The target is the omega subunit of DNA-directed RNA polymerase from Aerococcus.

Target sequence: MIIYPSIDRLLEKVNSKYSLCSVSAKRAHDLQVNRNPMLNEYRSPKYVGQALEEITSNDLVIDPESLR

Starting antibody Fv, numbered sequentially along each chain: VH: QVQLVQSGGEVKKPGASVKVSCKASGYDATSSKISWVRQAPGQGLEWMGWIRGAGDNANYEQKFQGRVTMTTDTSTGTAYMELRSLTSDDTAVYYCARIQLIYHDGPLADTMSVWGQGTTVTVSS VL: DIQLTQSPDSLAVSLGERATINCKSSQSLYDEDEGGYNLAWYQQKPGQPPKLLIYWASVLLSGVPDRFSGSGSGTDFTLTISSLQAEDVAVYYCQQSTNDSVTFGGGTKVDIK

Computed backbone of the complex, before any changes:
Amino acid sequence: MIIYPSIDRLLEKVNSKYSLCSVSAKRAHDLQVNRNPMLNEYRSPKYVGQALEEITSNDLVIDPESLR
Amino acid sequence: QVQLVQSGGEVKKPGASVKVSCKASGYDATSSKISWVRQAPGQGLEWMGWIRGAGDNANYEQKFQGRVTMTTDTSTGTAYMELRSLTSDDTAVYYCARIQLIYHDGPLADTMSVWGQGTTVTVSS
Amino acid sequence: DIQLTQSPDSLAVSLGERATINCKSSQSLYDEDEGGYNLAWYQQKPGQPPKLLIYWASVLLSGVPDRFSGSGSGTDFTLTISSLQAEDVAVYYCQQSTNDSVTFGGGTKVDIK
């Protein structure tokens, strides 16, 4: 369940649902293990939701051109 | 799209304080991590600390502990760095930089990806 | 605290030639959780703020020309410009980030011979 941000806003920042899953899962684990938030406060109580909020705020970015 | 705009240059006397501002166009600087870095004339980059959002969520480099205060003003979306008890050794260009996490097919990296234009502070008697 | 030592302090390279810049860390920069090295390279031209080129030791930031490359492991890292261009005249800095702490190298000035 994703309360915030919406899937439509997230797709403005990320080109595919696969990339959203990979990035959000990776960052959720990072938040849990390293306790290194990029935001002062989050609307979502779940780490995956918090990762998605960081993507929407442009604090977590995907660097697609560096892939090639 | 995103730019950090800093306050203008200042000339100060030893013992005074300086407060440099940093405001983002296109996002609210008070809700993200902002790093402060200075550079003395002809010298390298020196990290001073970072602040995340409003309040006391800041991490200062040990050298500046007790002399530096980093704050944010949520009403204007502006980050500030205040350096007290200035000496001539504090003459430098002071930069703010946004810290972003960058994902590239595996690791996450903290980077200073967006920088302000710099604020020249000159400390002279 | 982690110290970063860059070498050389300056170098002059003919246009189109290879430039090599070294950065040595006082301790390993290996991140066991991520499986890599949290080291970045920045370019700074006179009168301008630094610009990020490379992160995670070897990953080229989108938009940076592919003549730039980074390599290294453990404590020893290298920035290479494979064919120096006039616009590459700048000072280059390595930077490490460990949990809540940031260190820059002393810088390496690159000029055209």

Every structure and outcome here reflects a computer model's view of the interface, and none comes from an experiment.

## Step 1: heavy 53 and light 62

Heavy p.Gly53Phe together with light p.Ser62Thr is predicted to be neutral. In CDR-L2, light Ser62 hydrogen-bonds to target Asp63, and threonine keeps a hydroxyl for that job while adding a backbone hydrogen bond. In CDR-H2, heavy Phe53 only grazes target Asn40, as the glycine did, so the large ring finds little to do. The starting design stays.

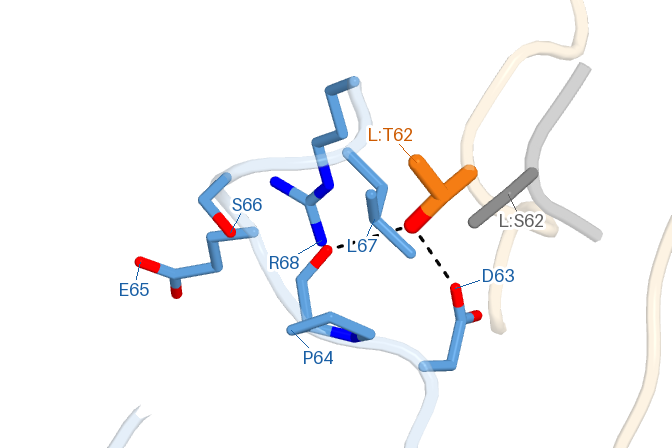
Light p.Ser62Thr beside target Asp63 to Arg68, with the old side chain in gray, the new one in orange and the target in blue. Throughout, dashed lines are the polar contacts of just the one model drawn; the discussion ignores those that don't recur across predictions.

## Step 2: heavy 102 and light 60

With heavy p.Ile102Gly and light p.Leu60Met, computed binding goes down sharply. Heavy Ile102 rests on target Val61, in a stretch of CDR-H3 that pairs with a short target strand. Light Leu60, in CDR-L2, only brushes target Asp63.

The model cannot place the mutant reliably, so its contacts are unknown. Glycine removes a hydrophobic, strand-favoring side chain and loosens the backbone, which makes it the likelier cause, though the two mutations are not tested apart. Both are dropped.

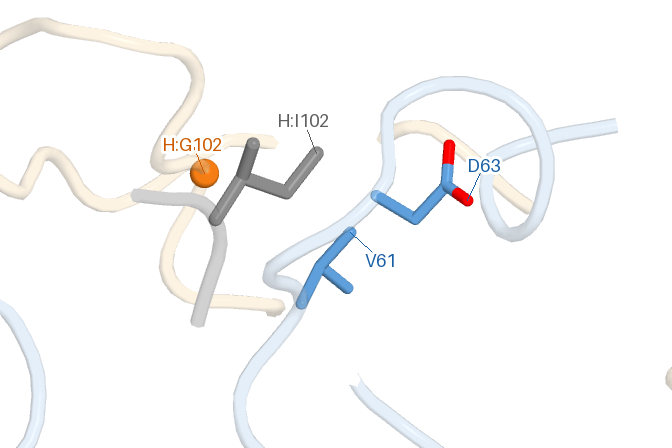
Heavy p.Ile102Gly with target Val61 and Asp63.

## Step 3: heavy 52 and 103

The predicted effect of heavy p.Arg52Asn/p.Tyr103Phe is negative. Heavy Arg52 in CDR-H2 lies along target Pro37, Met38 and Leu39 and donates a hydrogen bond to the Pro37 backbone. Heavy Tyr103 sits against target Val23, Lys26 and Ile62, while its backbone pairs with Val61 and Asp63.

Again there is no trustworthy pose. Asparagine may be too short to span the target loop, and phenylalanine lacks the tyrosine hydroxyl, but either change could be responsible. The starting design remains.

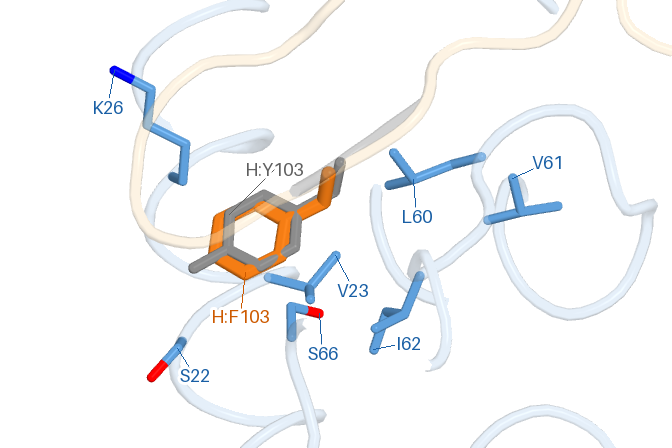
Heavy p.Tyr103Phe among target Val23, Lys26, Val61 and Ile62.

## Step 4: heavy 103 and 108

Heavy p.Tyr103Asp/p.Leu108Tyr is predicted to be deleterious. Heavy Asp103 keeps the backbone pairing and forms a salt bridge with target Lys26, but no longer packs against that lysine or target Ile62. Meanwhile, light Glu34 loses its own salt bridge to Lys26. Heavy Tyr108 covers target Lys26, Arg27 and Asp30 as leucine did, adding contact with Leu60 and a hydrogen bond to the Arg27 backbone.

One reading is that the design merely swaps one salt bridge for another while giving up aromatic packing. Neither mutation is kept.

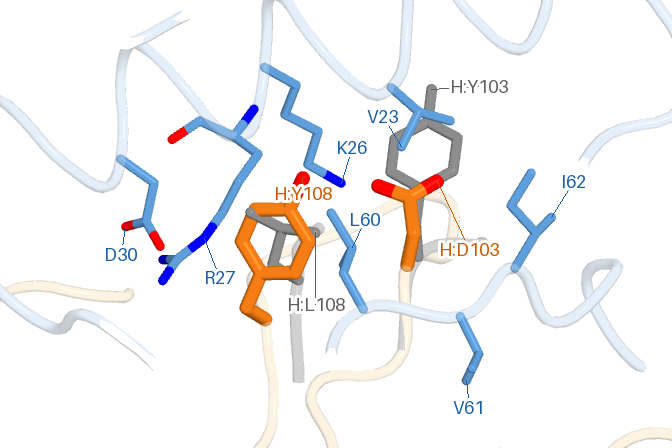
Heavy p.Tyr103Asp/p.Leu108Tyr with target Val23, Lys26, Arg27, Asp30 and Leu60.

## Step 5: heavy 30 and 32

Computed binding goes up with heavy p.Thr30His/p.Ser32Gly, both in CDR-H1. Heavy Thr30 has no stable partner, whereas the longer histidine leans on target Ser57 and hydrogen-bonds to Asp59. Heavy position 32 stays at the fringe before and after. Elsewhere, heavy Arg52 gains hydrogen bonds to target Asn40, and heavy Gln100 meets target Val61.

A polar ring suits this polar patch, but glycine may also help by letting the loop settle, so the credit belongs to the pair. This becomes the best design so far.

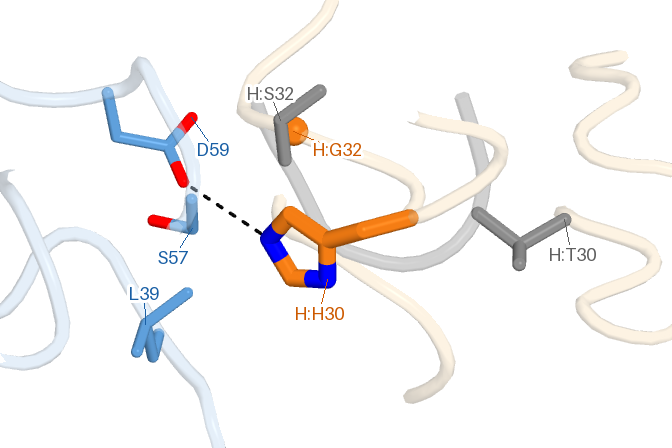
Heavy p.Thr30His/p.Ser32Gly with target Leu39, Ser57 and Asp59, the old binder laid onto the new pose.

## Step 6: heavy 100 and 101

Heavy p.Gln100Asn/p.Leu101Ile leaves computed binding about where it was. The shorter Asn100 still hydrogen-bonds to the backbone of target Asn58 but no longer reaches Val61. Heavy Ile101 preserves leucine's packing on target Arg27 and Leu60 and its backbone pairing with Asp59 and Val61, and it also touches Met38. Heavy Arg52 loses its hold on target Leu39 and Asn40.

These conservative swaps seem tolerated because the strand pairing survives, but they are not carried forward.

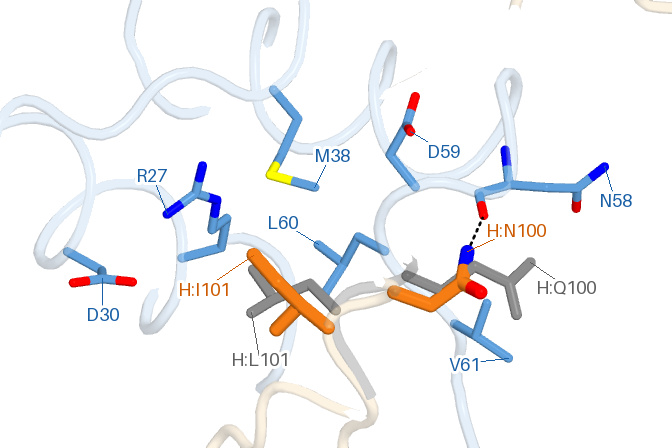
Heavy p.Gln100Asn/p.Leu101Ile near target Arg27, Met38 and Asn58 to Val61.

## Step 7: heavy 108

On its own, heavy p.Leu108Ile is predicted to be neutral. Isoleucine stays against target Lys26 and Arg27 and trades Asp30 for Leu60. Both of those basic residues have long hydrocarbon stems, which probably accommodate either isomer. Leucine is retained.

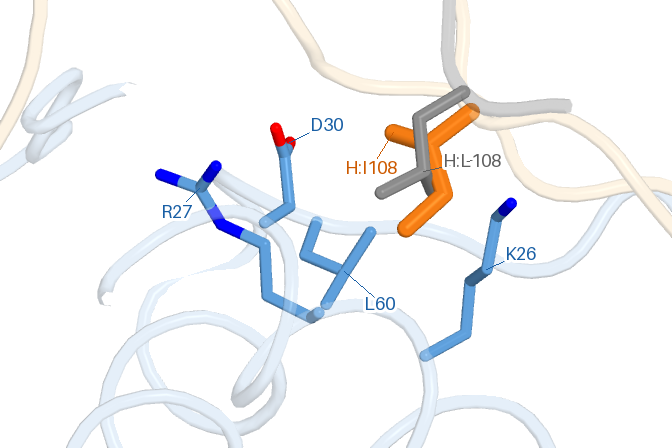
Heavy p.Leu108Ile with target Lys26, Arg27, Asp30 and Leu60.

## Step 8: heavy 27

Heavy p.Tyr27Val makes no appreciable difference to the prediction. The CDR-H1 tyrosine only skims target Arg9 and Lys13, and valine has no lasting contact at all. The ring apparently contributes little at this edge, and the best design so far is unchanged.

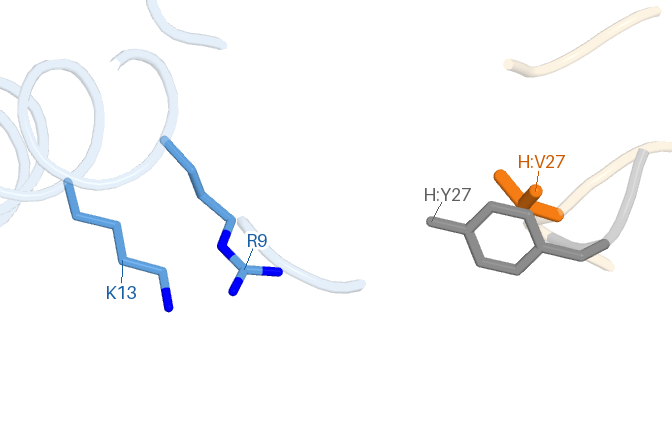
Heavy p.Tyr27Val with target Arg9 and Lys13.

## Step 9: heavy 52 and 108

The heavy p.Arg52Trp/p.Leu108Val variant is inferior by the score. Tryptophan still covers target Pro37 and Met38, but loses Leu39 and arginine's hydrogen bonds to Pro37 and Asn40. Valine, one carbon smaller than leucine, hardly reaches target Lys26 and Leu60.

Two patches thin out at once, so the cost cannot be assigned to either. A rigid ring seems a poor substitute for a flexible hydrogen-bond donor, and valine may be too short. Both are discarded.

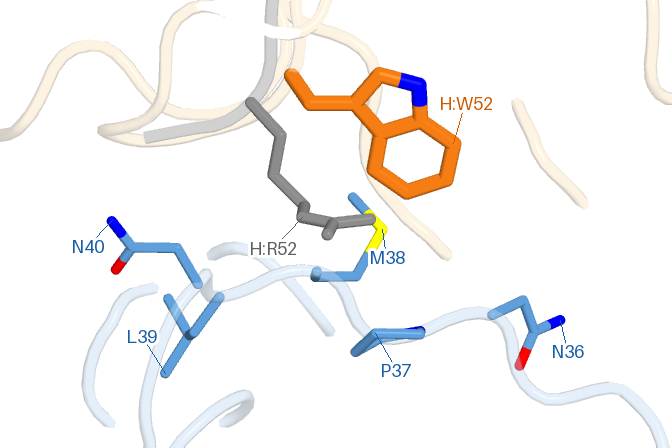
Heavy p.Arg52Trp against the target loop from Asn36 to Asn40.

## Step 10: heavy 110

For heavy p.Asp110Tyr, the predicted effect is positive. The CDR-H3 aspartate has no consistent target contact, while tyrosine hydrogen-bonds to target Asn36. Heavy Gln100 slips off target Val61, yet the design still comes out ahead.

As a single mutation, this one earns the credit. Tyrosine's length probably brings a polar group within reach of the target loop, and removing an unpaired charge may help too. It joins the best design so far.

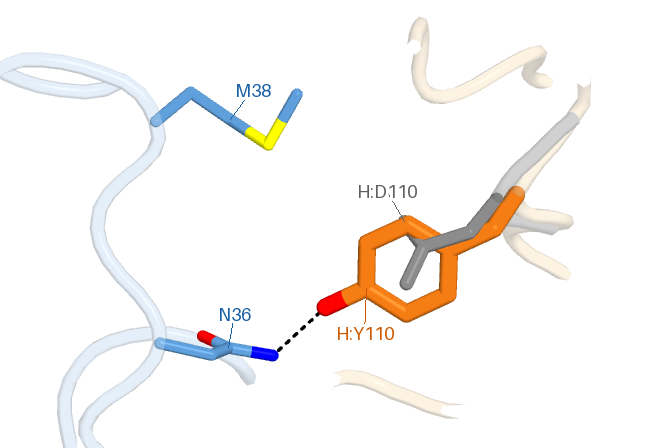
Heavy p.Asp110Tyr with target Asn36 and Met38.

## Step 11: heavy 107 and light 61

Combining heavy p.Pro107Ala with light p.Leu61Phe is predicted to be beneficial. Heavy position 107 only grazes target Lys26 as either residue, and light Phe61 gives up leucine's faint contact with target Asp63. Heavy His30 shows firmer contacts with target Ser57 and Asp59, while heavy His104 leaves target Ser66 and the light chain loses some of its grip on Asp63.

The contacts do not clearly explain the gain, although replacing proline could let CDR-H3 relax. Both mutations are carried forward.

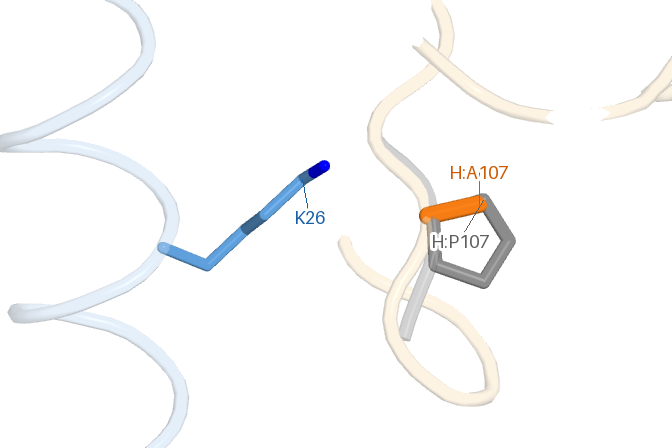
Heavy p.Pro107Ala beside target Lys26.

## Step 12: heavy 104

Computed binding holds level with heavy p.His104Tyr. In the best design so far, this CDR-H3 histidine both packs against and hydrogen-bonds to target Asp63. Tyrosine keeps the packing and extends to target Glu65 but loses the hydrogen bond, which looks like an even exchange. Histidine stays.

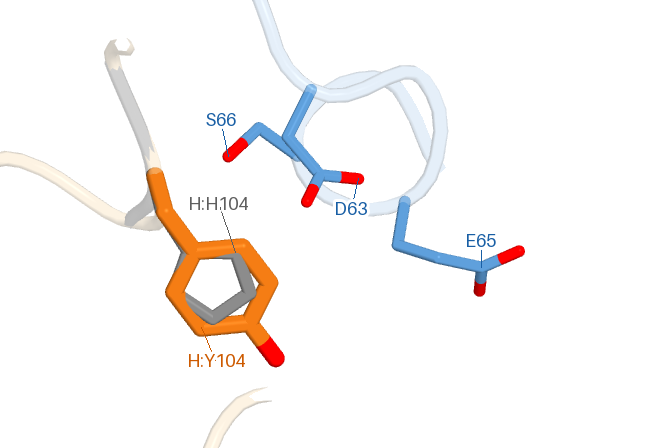
Heavy p.His104Tyr with target Asp63, Glu65 and Ser66.

## Step 13: heavy 33 and 58

Heavy p.Lys33Met/p.Ala58Thr is predicted to be neutral. In CDR-H1, methionine lies against target Met38 just as lysine did, suggesting that this contact depends on a long aliphatic chain more than on charge. Heavy position 58 in CDR-H2 stays out of contact. Heavy Arg52 and Asn57 each lose a hydrogen bond to target Asn40, with no evident net cost. The pair is not adopted.

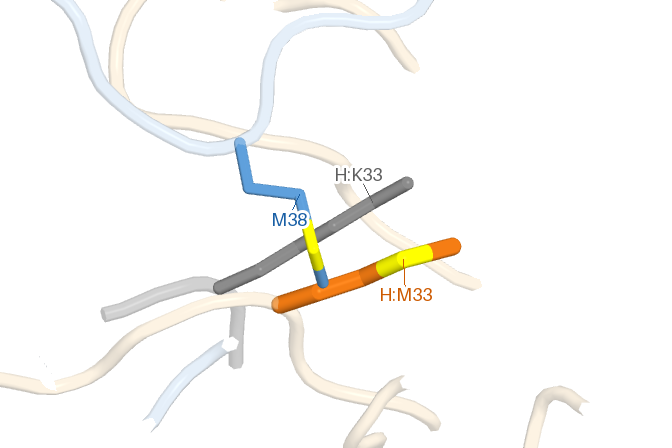
Heavy p.Lys33Met beside target Met38.

## Step 14: heavy 104 and 106

The prediction is essentially unchanged by heavy p.His104Tyr/p.Gly106Asn. Tyr104 repeats its exchange at target Asp63 and Glu65. Heavy Asn106 makes a backbone hydrogen bond with target Lys26, which glycine only brushed, while heavy His30 loses its bond to the backbone of target Ser57. A new hydrogen bond does not guarantee a net gain, and neither mutation is kept.

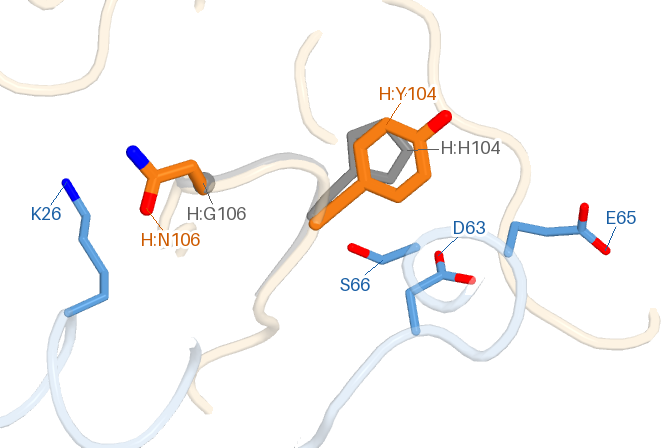
Heavy p.His104Tyr/p.Gly106Asn with target Lys26, Asp63, Glu65 and Ser66.

## Step 15: heavy 104 and 113

With heavy p.His104Tyr/p.Ser113Val, the predicted effect is again negligible. Tyr104 rests on target Asp63 and Glu65 without histidine's hydrogen bond, and heavy position 113 in CDR-H3 has no stable partner as either serine or valine. Heavy His30 loses its contacts with target Ser57 and Asp59, so these may be less secure than one pose suggests. This pair is also left out.

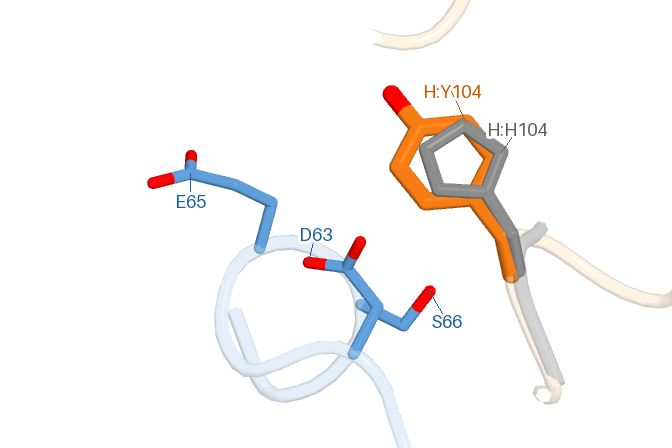
Heavy p.His104Tyr near target Asp63, Glu65 and Ser66.

## The resulting design

The best design overall comes from step 11 and carries heavy p.Thr30His/p.Ser32Gly/p.Pro107Ala/p.Asp110Tyr and light p.Leu61Phe. It is far superior to the start by the score, though its predicted interface is only moderately confident.

Final sequence: VH: QVQLVQSGGEVKKPGASVKVSCKASGYDAHSGKISWVRQAPGQGLEWMGWIRGAGDNANYEQKFQGRVTMTTDTSTGTAYMELRSLTSDDTAVYYCARIQLIYHDGALAYTMSVWGQGTTVTVSS VL: DIQLTQSPDSLAVSLGERATINCKSSQSLYDEDEGGYNLAWYQQKPGQPPKLLIYWASVLFSGVPDRFSGSGSGTDFTLTISSLQAEDVAVYYCQQSTNDSVTFGGGTKVDIK

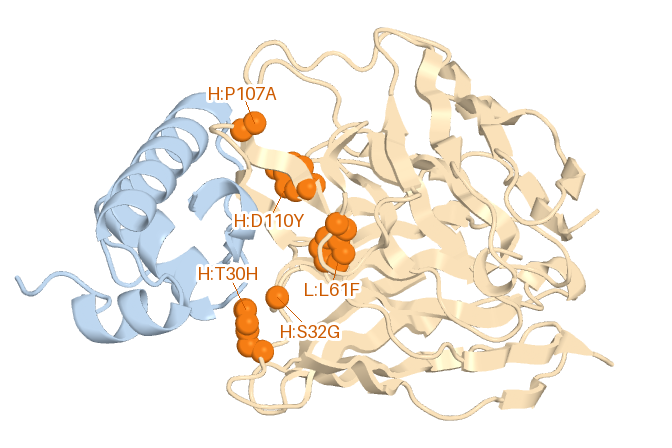
The whole final complex, with the target in pale blue, the binder in pale orange and side chains that differ from the start as orange spheres.

## What this target wants

The predictions favor a CDR-H3 that pairs its backbone with target Asp59, Val61 and Asp63. Along it, they favor leucine or isoleucine at heavy 101, isoleucine at 102 and tyrosine at 103, with histidine or tyrosine at 104. Heavy 108 suits leucine or isoleucine against target Lys26 and Arg27. Two salt bridges accompany this core: heavy Arg98 with target Asp59, and light Glu34 with target Lys26.

Around the core, the model prefers polar side chains with reach: heavy Arg52 along target Pro37 to Asn40, heavy Tyr110 toward target Asn36, and heavy His30, introduced with Gly32, near target Ser57 and Asp59. Heavy 33 takes a long side chain against target Met38. Heavy Ala107 and light Phe61 are favored as a pair, for unclear reasons.

The predictions argue against glycine at heavy 102, replacing heavy Arg52 or Tyr103, and shrinking heavy 108 to valine. Each of these cautions comes from paired mutations, so none is established for a single residue.